# Designing a minibinder for a Streptomyces ATP-binding protein

The target was an ATP-binding protein from Streptomyces.

Target sequence: MPTRARSRCPRCKQLHDSGGAECDACRHRNVTVVYGPPCAGKNTYVREHARTGDLVLDMDALAQALGSPHDHGHPPALIPFAIEARDAVVRRLTRPHQLRHAWVITSRADILDALPGAEVVTLAVDPDTCKARARQAGRPAPWDSHIDRWWRDHLKHPRS

Starting binder: MLSRSERLYDEAYRKLTELYAKARKRGEDESKAYARFRREIAKEFKAQGVDNPDELLERLDDFAMHL

This is the structural model for those sequences.
């Protein structure tokens, strides 16, 4: 039986100095970022894979928890609070946790960069499909701009 | 007390909120309105000497995505 001297992660038994029980790699192995443009089907992907008790981080759900009556297009005064709540959860996920799994739904590359050990699922759905889905779902018209921006950024600096 | 970057961002946030409300009332293309606004606010951030204007613009995009 191999003996692991020095400070040990209780999950992988590797030495680390992160200051928590688990090392950074093990802490992030239970985190998946579902990344893609608006209307790429990110929520559907998470619904198909998440289990009861998993953490699901979704900006629209946070806005609703804070009082937004809408599935999309939230009261302007609530949005900064929802953004701060999302960012706080992302920061918390970089520290040791006891979650079975965490699912982070985002179109933003900076969220990916904040979770460098996480698994990344990129749903690179073409712009025309995303725009058609947005119109069929009755989503606000500005989403075309956001879909196009996501693709321009992705083509410059692909993620996964 | 707000830093310079935070004051400039806060002004951009308020202007954008008004811009969207106005565009929606008039039935104008909100996506084109935002693109135009974003270009103008980027020039303002540079003119005011913001250290990392792209970061503030990305914060603005994050906010605008949920309007």
């Amino acid at each position: 039986m191999p003996t692991r001297a020095r400070s040990r992660c209780p999950r992988c038994k590797q030495l680390h100095d992160s200051g928590g029980a688990e090392c950074d790699a093990c802490r992030h192995r239970n985190v998946t970022v579902v990344y893609g443009p608006p209307c790429a089907g990110k929520n559907t992907y998470v619904r198909e894979h998440a289990r009861t008790g998993d953490l699901v981080l979704d900006m629209d759900a946070l806005a609703q928890a804070l009082g937004s009556p809408h599935d999309h297009g939230h009261p302007p005064a609530l949005i900064p609070f929802a953004i701060e709540a999302r960012d706080a959860v992302v920061r918390r996920l970089t520290r040791p946790h006891q979650l079975r799994h965490a699912w982070v739904i985002t179109s933003r590359a900076d969220i990916l960069d904040a979770l460098p050990g996480a698994e990344v699922v990129t749903l690179a759905v073409d712009p025309d499909t995303c725009k058609a889905r947005a119109r069929q779902a009755g989503r606000p018209a500005p989403w075309d701009s956001h879909i196009d921006r996501w693709w321009r950024d992705h083509l410059k600096h692909p993620r996964s | 007390m707000l830093s310079r970057s935070e004051r400039l961002y806060d002004e951009a946030y308020r202007k954008l909120t008004e811009l969207y409300a106005k565009a929606r009332k008039r039935g104008e293309d909100e996506s084109k309105a935002y693109a135009r606004f974003r270009r103008e606010i980027a020039k303002e951030f540079k003119a005011q000497g913001v250290d990392n204007p792209d970061e503030l613009l990305e914060r603005l995009d994050d906010f605008a995505m949920h309007l």

All structures and binding effects here were model predictions, and experiments might show something different.

## The binder's third helix and its neighbours

Round one changed the binder's Tyr20 to Pro, Glu58 to Asp and Ala64 to Phe. Tyr20, in helix 1, had rested on the target's Pro142. In helix 3, Glu58 had hydrogen-bonded through its backbone to Arg108, and Ala64 had grazed His146. Relative to the starting design, our first reference, this made a poorer predicted binder. Asp58 kept the bond and Phe64 leaned on His146, but Pro20 lost hold of the target, and the binder's Arg38 and Met65 lost packing too. Proline may well have disrupted the helix.

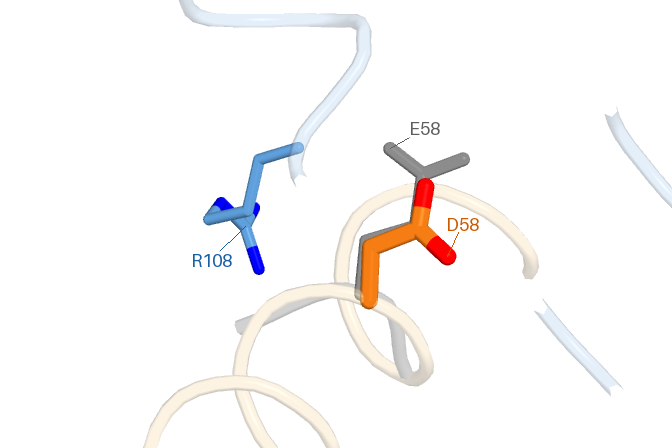
Glu58 to Asp beside the target's Arg108, with the old side chain gray, the new one orange and target residues blue. In every panel, a dashed line is a polar contact in that particular model; the text goes by what most predictions agree on, which may be fewer bonds.

Round two took Glu30 to Gln and Met65 to Arg. Glu30, in helix 2, had touched the target's Pro142, while Met65 had nestled against Pro38, Trp143 and His146. Set against the reference, the variant's predicted binding was inferior. It could not be placed reliably on the target, but a charge among those rings was a plausible liability.

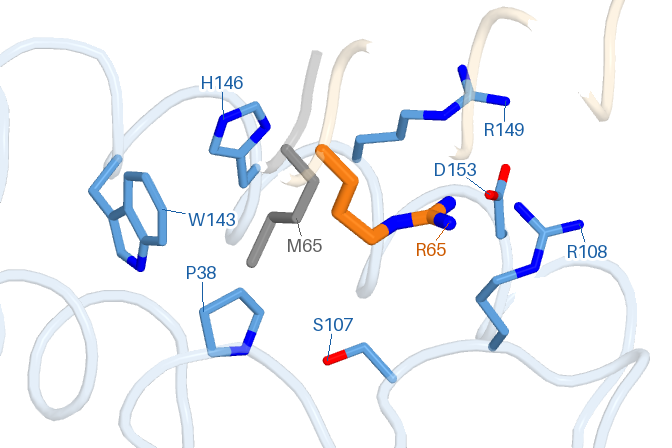
Met65 to Arg, with target residues including Pro38, Trp143 and His146.

Round three paired Glu30 to Gln with Phe63 to Met, whose original ring had covered the target's Pro76 and Ile79. In silico, this looked like a downgrade. Gln30 only brushed Pro140 and Ala141, and Met63 shifted to Ile79, Pro80 and Ile83. Looser packing near Pro142 may have cost something, since both Gln30 variants fell behind, though neither isolated it.

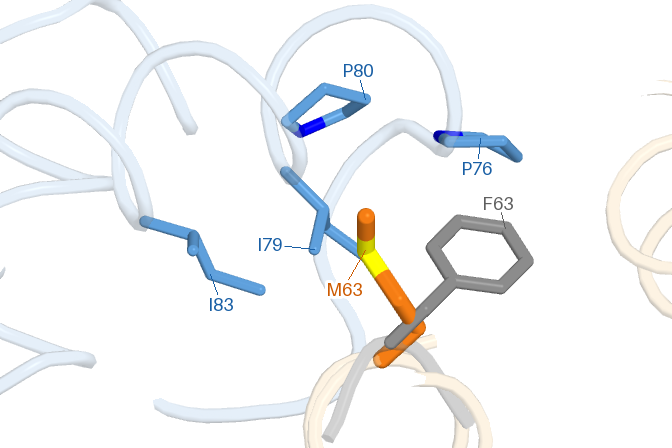
Phe63 to Met among the target's Pro76, Ile79, Pro80 and Ile83.

Round four brought Tyr13 to Leu, Asp62 to Asn and Ala64 to Val. Tyr13, in helix 1, had touched the target's Pro80 and hydrogen-bonded to the Pro76 backbone. Asp62 had lain against Ile83 and formed salt bridges with Arg86 and Arg108, while Ala64 had skimmed His146. Swapping these in left a weaker predicted binder, with no dependable pose. Removing the negative charge beside those arginines was a likely cause.

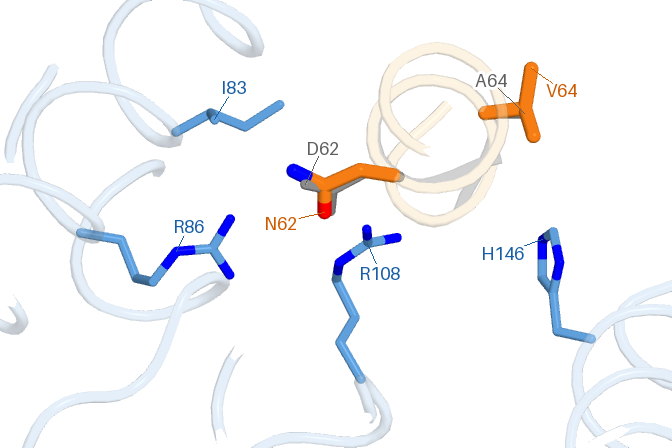
Asp62 to Asn and Ala64 to Val, with the target's Ile83, Arg86, Arg108 and His146.

Round five changed Glu58 to Arg and Asp61 to Ala. Glu58 had bonded to the target's Arg108 near the like-charged Asp110, and Asp61 had formed a salt bridge with Arg149. The pair made a poorer binder than the reference in the model. Both new residues merely grazed Arg108, and the binder's Ser31 lost its bond to Ser145. Stripping acids from a helix facing arginines probably outweighed any relief near Asp110.

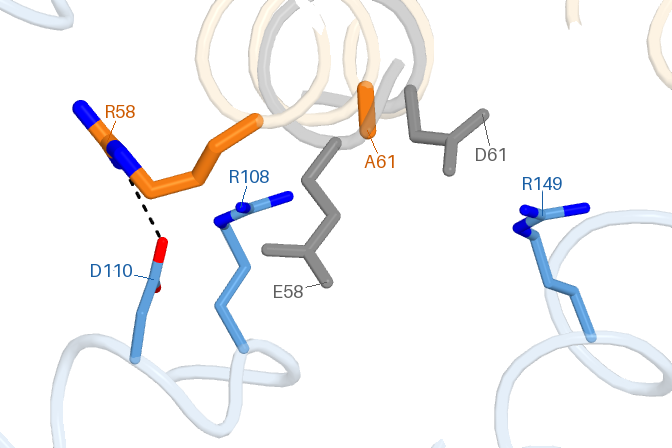
Glu58 to Arg and Asp61 to Ala, with the target's Arg108, Asp110 and Arg149.

Round six tried Phe63 to Val and His66 to Tyr. Phe63 had covered the target's Pro76 and Ile79, and His66 had touched Met59 and Ile79 while bonding backbone to backbone with His74. Predicted binding was essentially indistinguishable from the reference, which stayed. Val63 met Ile79 and Ile83, and Tyr66 reproduced the histidine's contacts. This greasy patch apparently accepted more than one shape.

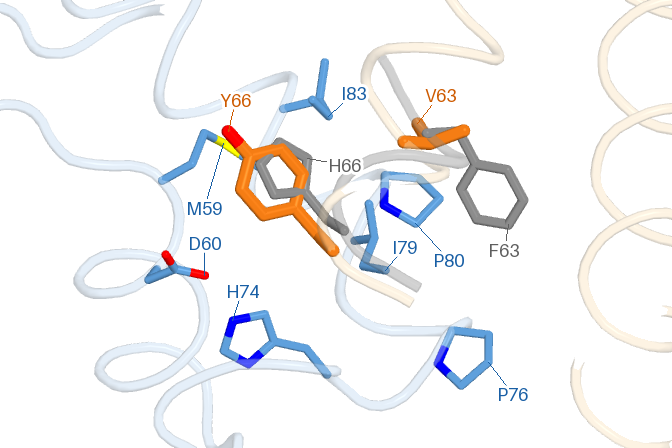
His66 to Tyr and Phe63 to Val, with target residues including Met59, His74, Ile79 and Ile83.

## The binder's first helix and the target's prolines

Round seven changed Thr17 to Val and Tyr20 to Phe, which had rested on the target's Pro76 and Pro142, respectively. Computationally, this looked like an upgrade, and it became the reference. Both contacts persisted. Each substitution removed a hydroxyl, which plausibly suited the nonpolar proline rings, though the credit could not be divided.

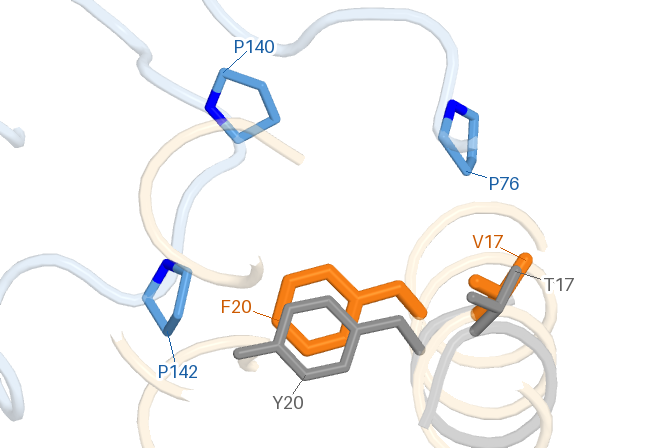
Thr17 to Val and Tyr20 to Phe, with the target's Pro76, Pro140 and Pro142.

Round eight combined Arg24 to Tyr with Asp62 to Tyr. Arg24, in helix 1, had brushed the target's Pro140, and Asp62 had bridged Arg86 and Arg108. The swap left a far weaker predicted binder, whose placement was uncertain. Again, suspicion fell on the missing acid, here replaced by a bulky neutral ring.

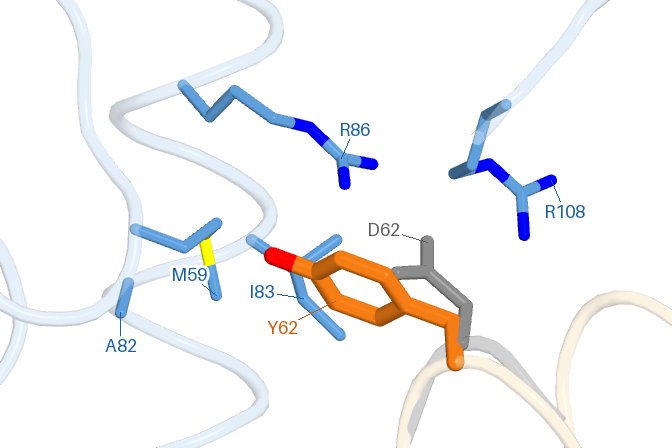
Asp62 to Tyr, laid onto the earlier design's pose, with target residues including Ile83, Arg86 and Arg108.

## The binder's second helix and the region around the target's Pro142

Round nine made three substitutions in helix 2: Glu30 to Leu, Ser31 to Asn and Ala35 to Asp. Glu30 by now only skimmed the target's Pro140 to Pro142. Ser31 had touched Pro142 and bonded to the Ser145 backbone, and Ala35 had grazed Ser145. Together they made a better predicted binder, which became the reference.

Leu30 settled onto Ala141 and Pro142. Asn31 hydrogen-bonded to the Asp144 and Ser145 backbones and to the Ser145 side chain, while Asp35 bonded to Ser145 and paired with Arg149. The likely lesson was matching chemistry: a greasy side chain on proline, an amide on exposed backbone and an acid beside arginine.

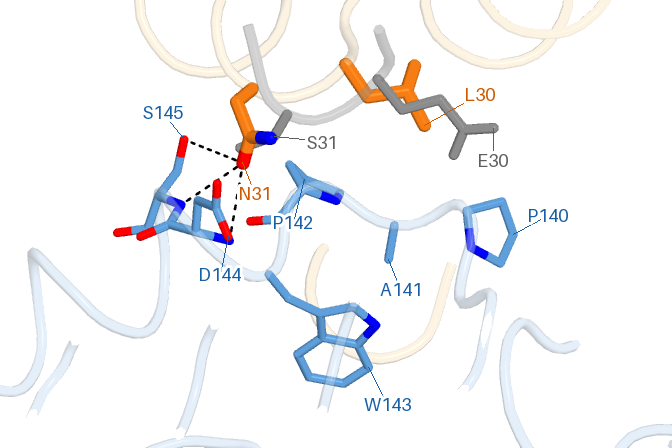
Ser31 to Asn and Glu30 to Leu, with the target's Pro140 through Ser145.

Round ten changed Asn31 to Asp, Arg38 to His and His66 to Leu. Asn31 had held the target's Asp144 and Ser145. Arg38, also in helix 2, had lain against Arg149 despite their shared charge, and His66 had touched Met59, Ile79 and the His74 backbone. Against the reference, predicted binding was far inferior. Leu66 preserved those contacts, but His38 disengaged, and Asp31, while keeping much of the bonding, put its charge beside Asp144. That repulsion or the lost packing could have been responsible.

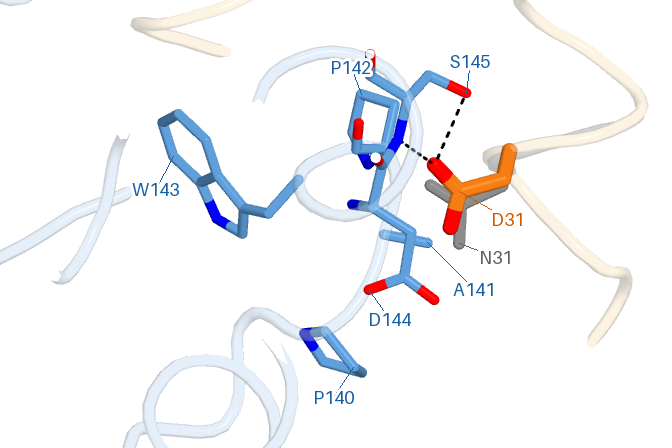
Asn31 to Asp, with the target's Pro140 through Ser145.

Round eleven took Arg24 to Asn, Arg38 to Ala and Leu67 to Gln. Arg24 had brushed the target's Pro140 and Ala141, Arg38 had leaned on Arg149, and the terminal Leu67 had covered Pro76 and Ile79. In silico, it looked like a large downgrade. No trustworthy pose emerged, though a polar amide seemed ill suited to Leu67's greasy site. Both variants lacking Arg38 had now fared badly, so its like-charge contact was not obviously a flaw.

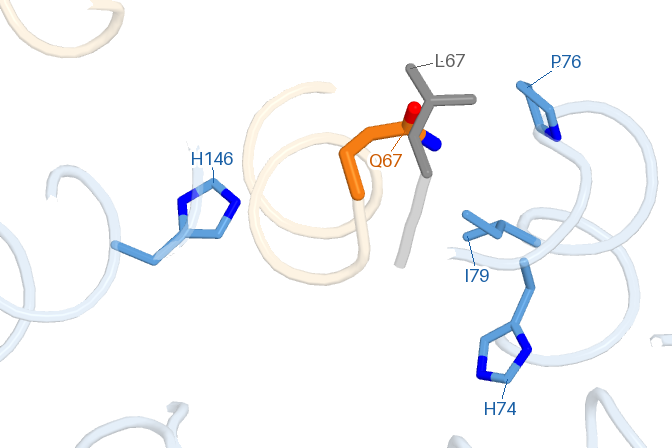
Leu67 to Gln, with the target's His74, Pro76, Ile79 and His146.

## The target's hydrophobic patches and arginines

Round twelve changed Tyr13 to Trp, Phe63 to Leu and Met65 to Asn. Tyr13 had engaged the target's Pro76 and Pro80, Phe63 those prolines and Ile79, and Met65 Pro38, Trp143 and His146. These swaps left a much weaker predicted binder. Trp13 touched only Pro76, and Leu63 only Ile79. Asn65 gained a hydrogen bond to Trp143 but lost Pro38. Since valine had been tolerated at 63, the shorter, polar residue at 65 was the stronger suspect.

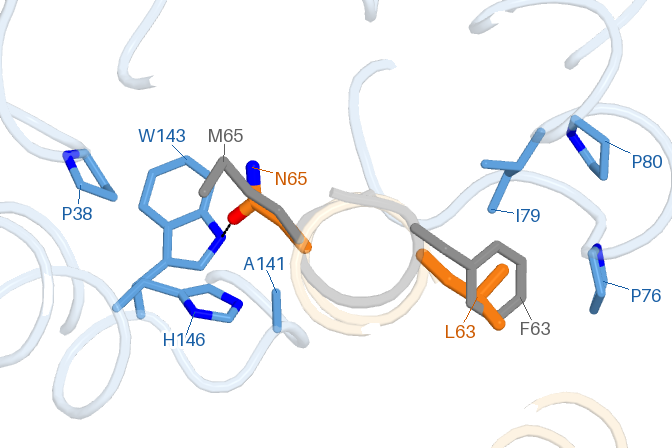
Met65 to Asn and Phe63 to Leu, with target residues including Pro38, Ile79, Trp143 and His146.

Round thirteen brought Tyr13 to Glu, Leu30 to Ala and Asp62 to Arg. Their partners on the target had been, in turn, Pro76 and Pro80, Ala141 and Pro142, and Ile83, Arg86 and Arg108. Relative to the reference, this made a far poorer predicted binder. Glu13 disengaged, Ala30 scarcely reached the loop, and Arg62 faced Arg108 with a like charge. The binder's Asp35 also lost its salt bridge. Turning attraction into repulsion at 62 probably did much of the damage.

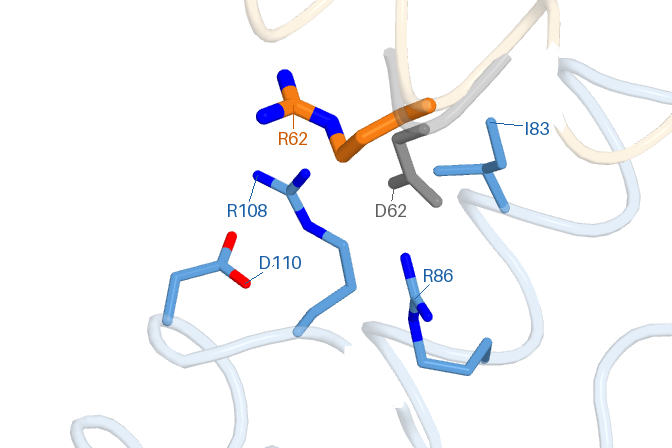
Asp62 to Arg, with the target's Ile83, Arg86, Arg108 and Asp110.

Round fourteen tried Asp62 to Glu and Ala64 to Asn. Asp62 had paired with the target's Arg86 and Arg108, and Ala64 had grazed His146. Predicted binding was about the same, and the reference stayed. Glu62 kept the salt bridges and Asn64 hydrogen-bonded to His146, while the binder's Glu58 lost its bond to Arg108. Charge seemed to matter more than length at 62.

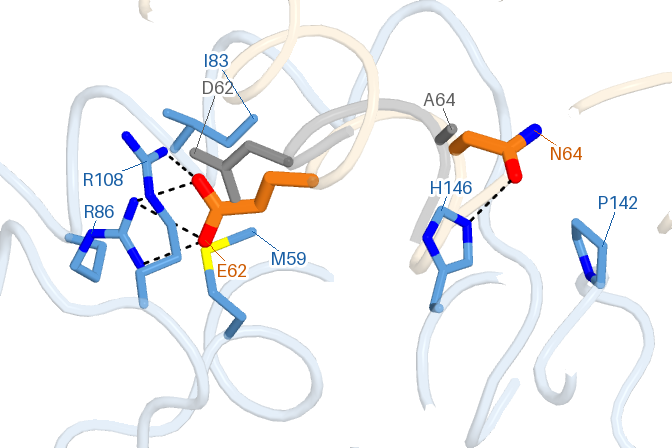
Asp62 to Glu and Ala64 to Asn, with target residues including Arg86, Arg108 and His146.

Round fifteen changed Asn31 to Ala, Tyr34 to Met and Asp62 to Gly. Asn31 had bonded to the target's Asp144 and Ser145, Tyr34 in helix 2 had rested on Pro142 and His146, and Asp62 had held the arginine pair. Computationally, this looked like a steep downgrade. The binder could not be positioned with confidence, perhaps because polar anchors on separate helices vanished together.

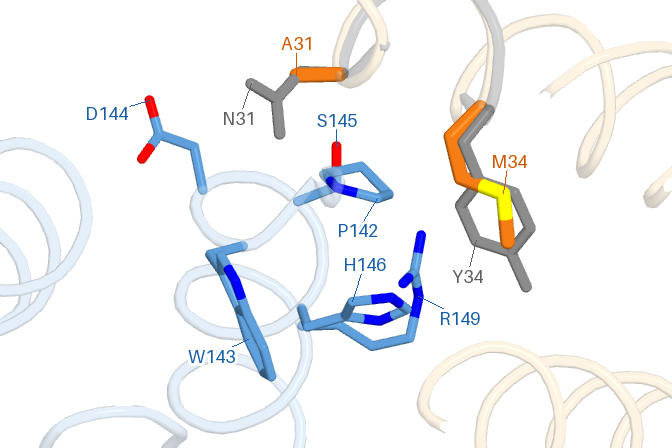
Asn31 to Ala and Tyr34 to Met, laid onto the earlier design's pose, with target residues including Pro142, Asp144, Ser145 and His146.

Round sixteen took Leu2 to Pro, Tyr13 to Asn and Lys25 to Arg. Leu2, in the opening loop, and Lys25, in helix 1, had made no lasting target contact, whereas Tyr13 had engaged the target's Pro76 and Pro80. Swapping these in left a stronger predicted binder, the new reference. None of the new residues held the target, and the binder's Phe63 lost Pro76, so the contacts did not explain the gain. Tyr13 was evidently dispensable in this setting.

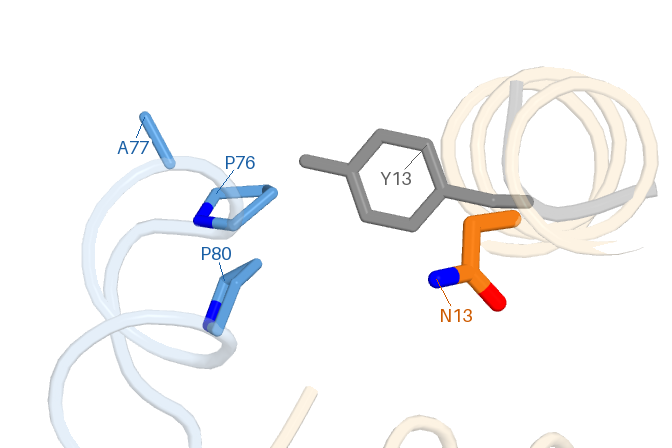
Tyr13 to Asn, with the target's Pro76, Ala77 and Pro80.

## The whole interface

That variant was the best overall, carrying the substitutions from rounds seven, nine and sixteen. It was predicted to bind far better than the start, with a confidently modelled interface.

Final binder: MPSRSERLYDEANRKLVELFAKARRRGEDLNKAYDRFRREIAKEFKAQGVDNPDELLERLDDFAMHL

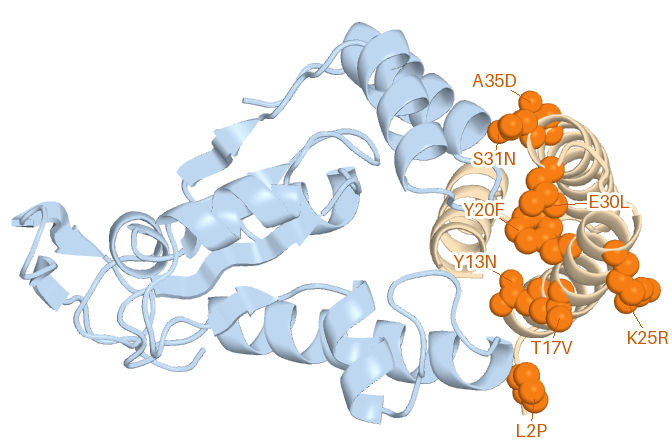
The final complex, with the target pale blue, the binder pale orange and side chains that differ from the start as orange spheres.

So what did this target want? Substitutions always came in groups, so each preference remained an inference. The predictions favored an acid at binder position 62, facing the target's Arg86 and Arg108: Asp or Glu served, while every variant with a neutral or positive residue there fell behind. They also favored Asn31 against the target's Asp144 and Ser145, and Asp35 beside Ser145 and Arg149.

Around those polar anchors, the predictions favored nonpolar packing. The binder's Phe20, Leu30 and Tyr34 gathered on the target's Pro142, Val17 and Leu67 covered Pro76, and Met65 lay against Pro38, Trp143 and His146. Near the target's Ile79, a hydrophobic residue at 63 and a ring at 66 served, with some freedom of shape.

The changes to avoid, by these predictions, were proline within helix 1, an acid at 31, polar residues at 65 or 67, and stripping the acids from helix 3. Replacing the binder's Arg24 or Arg38 also looked risky: in the final model, Arg24 bonded to the target's Pro140 backbone, and Arg38 still lay against Arg149.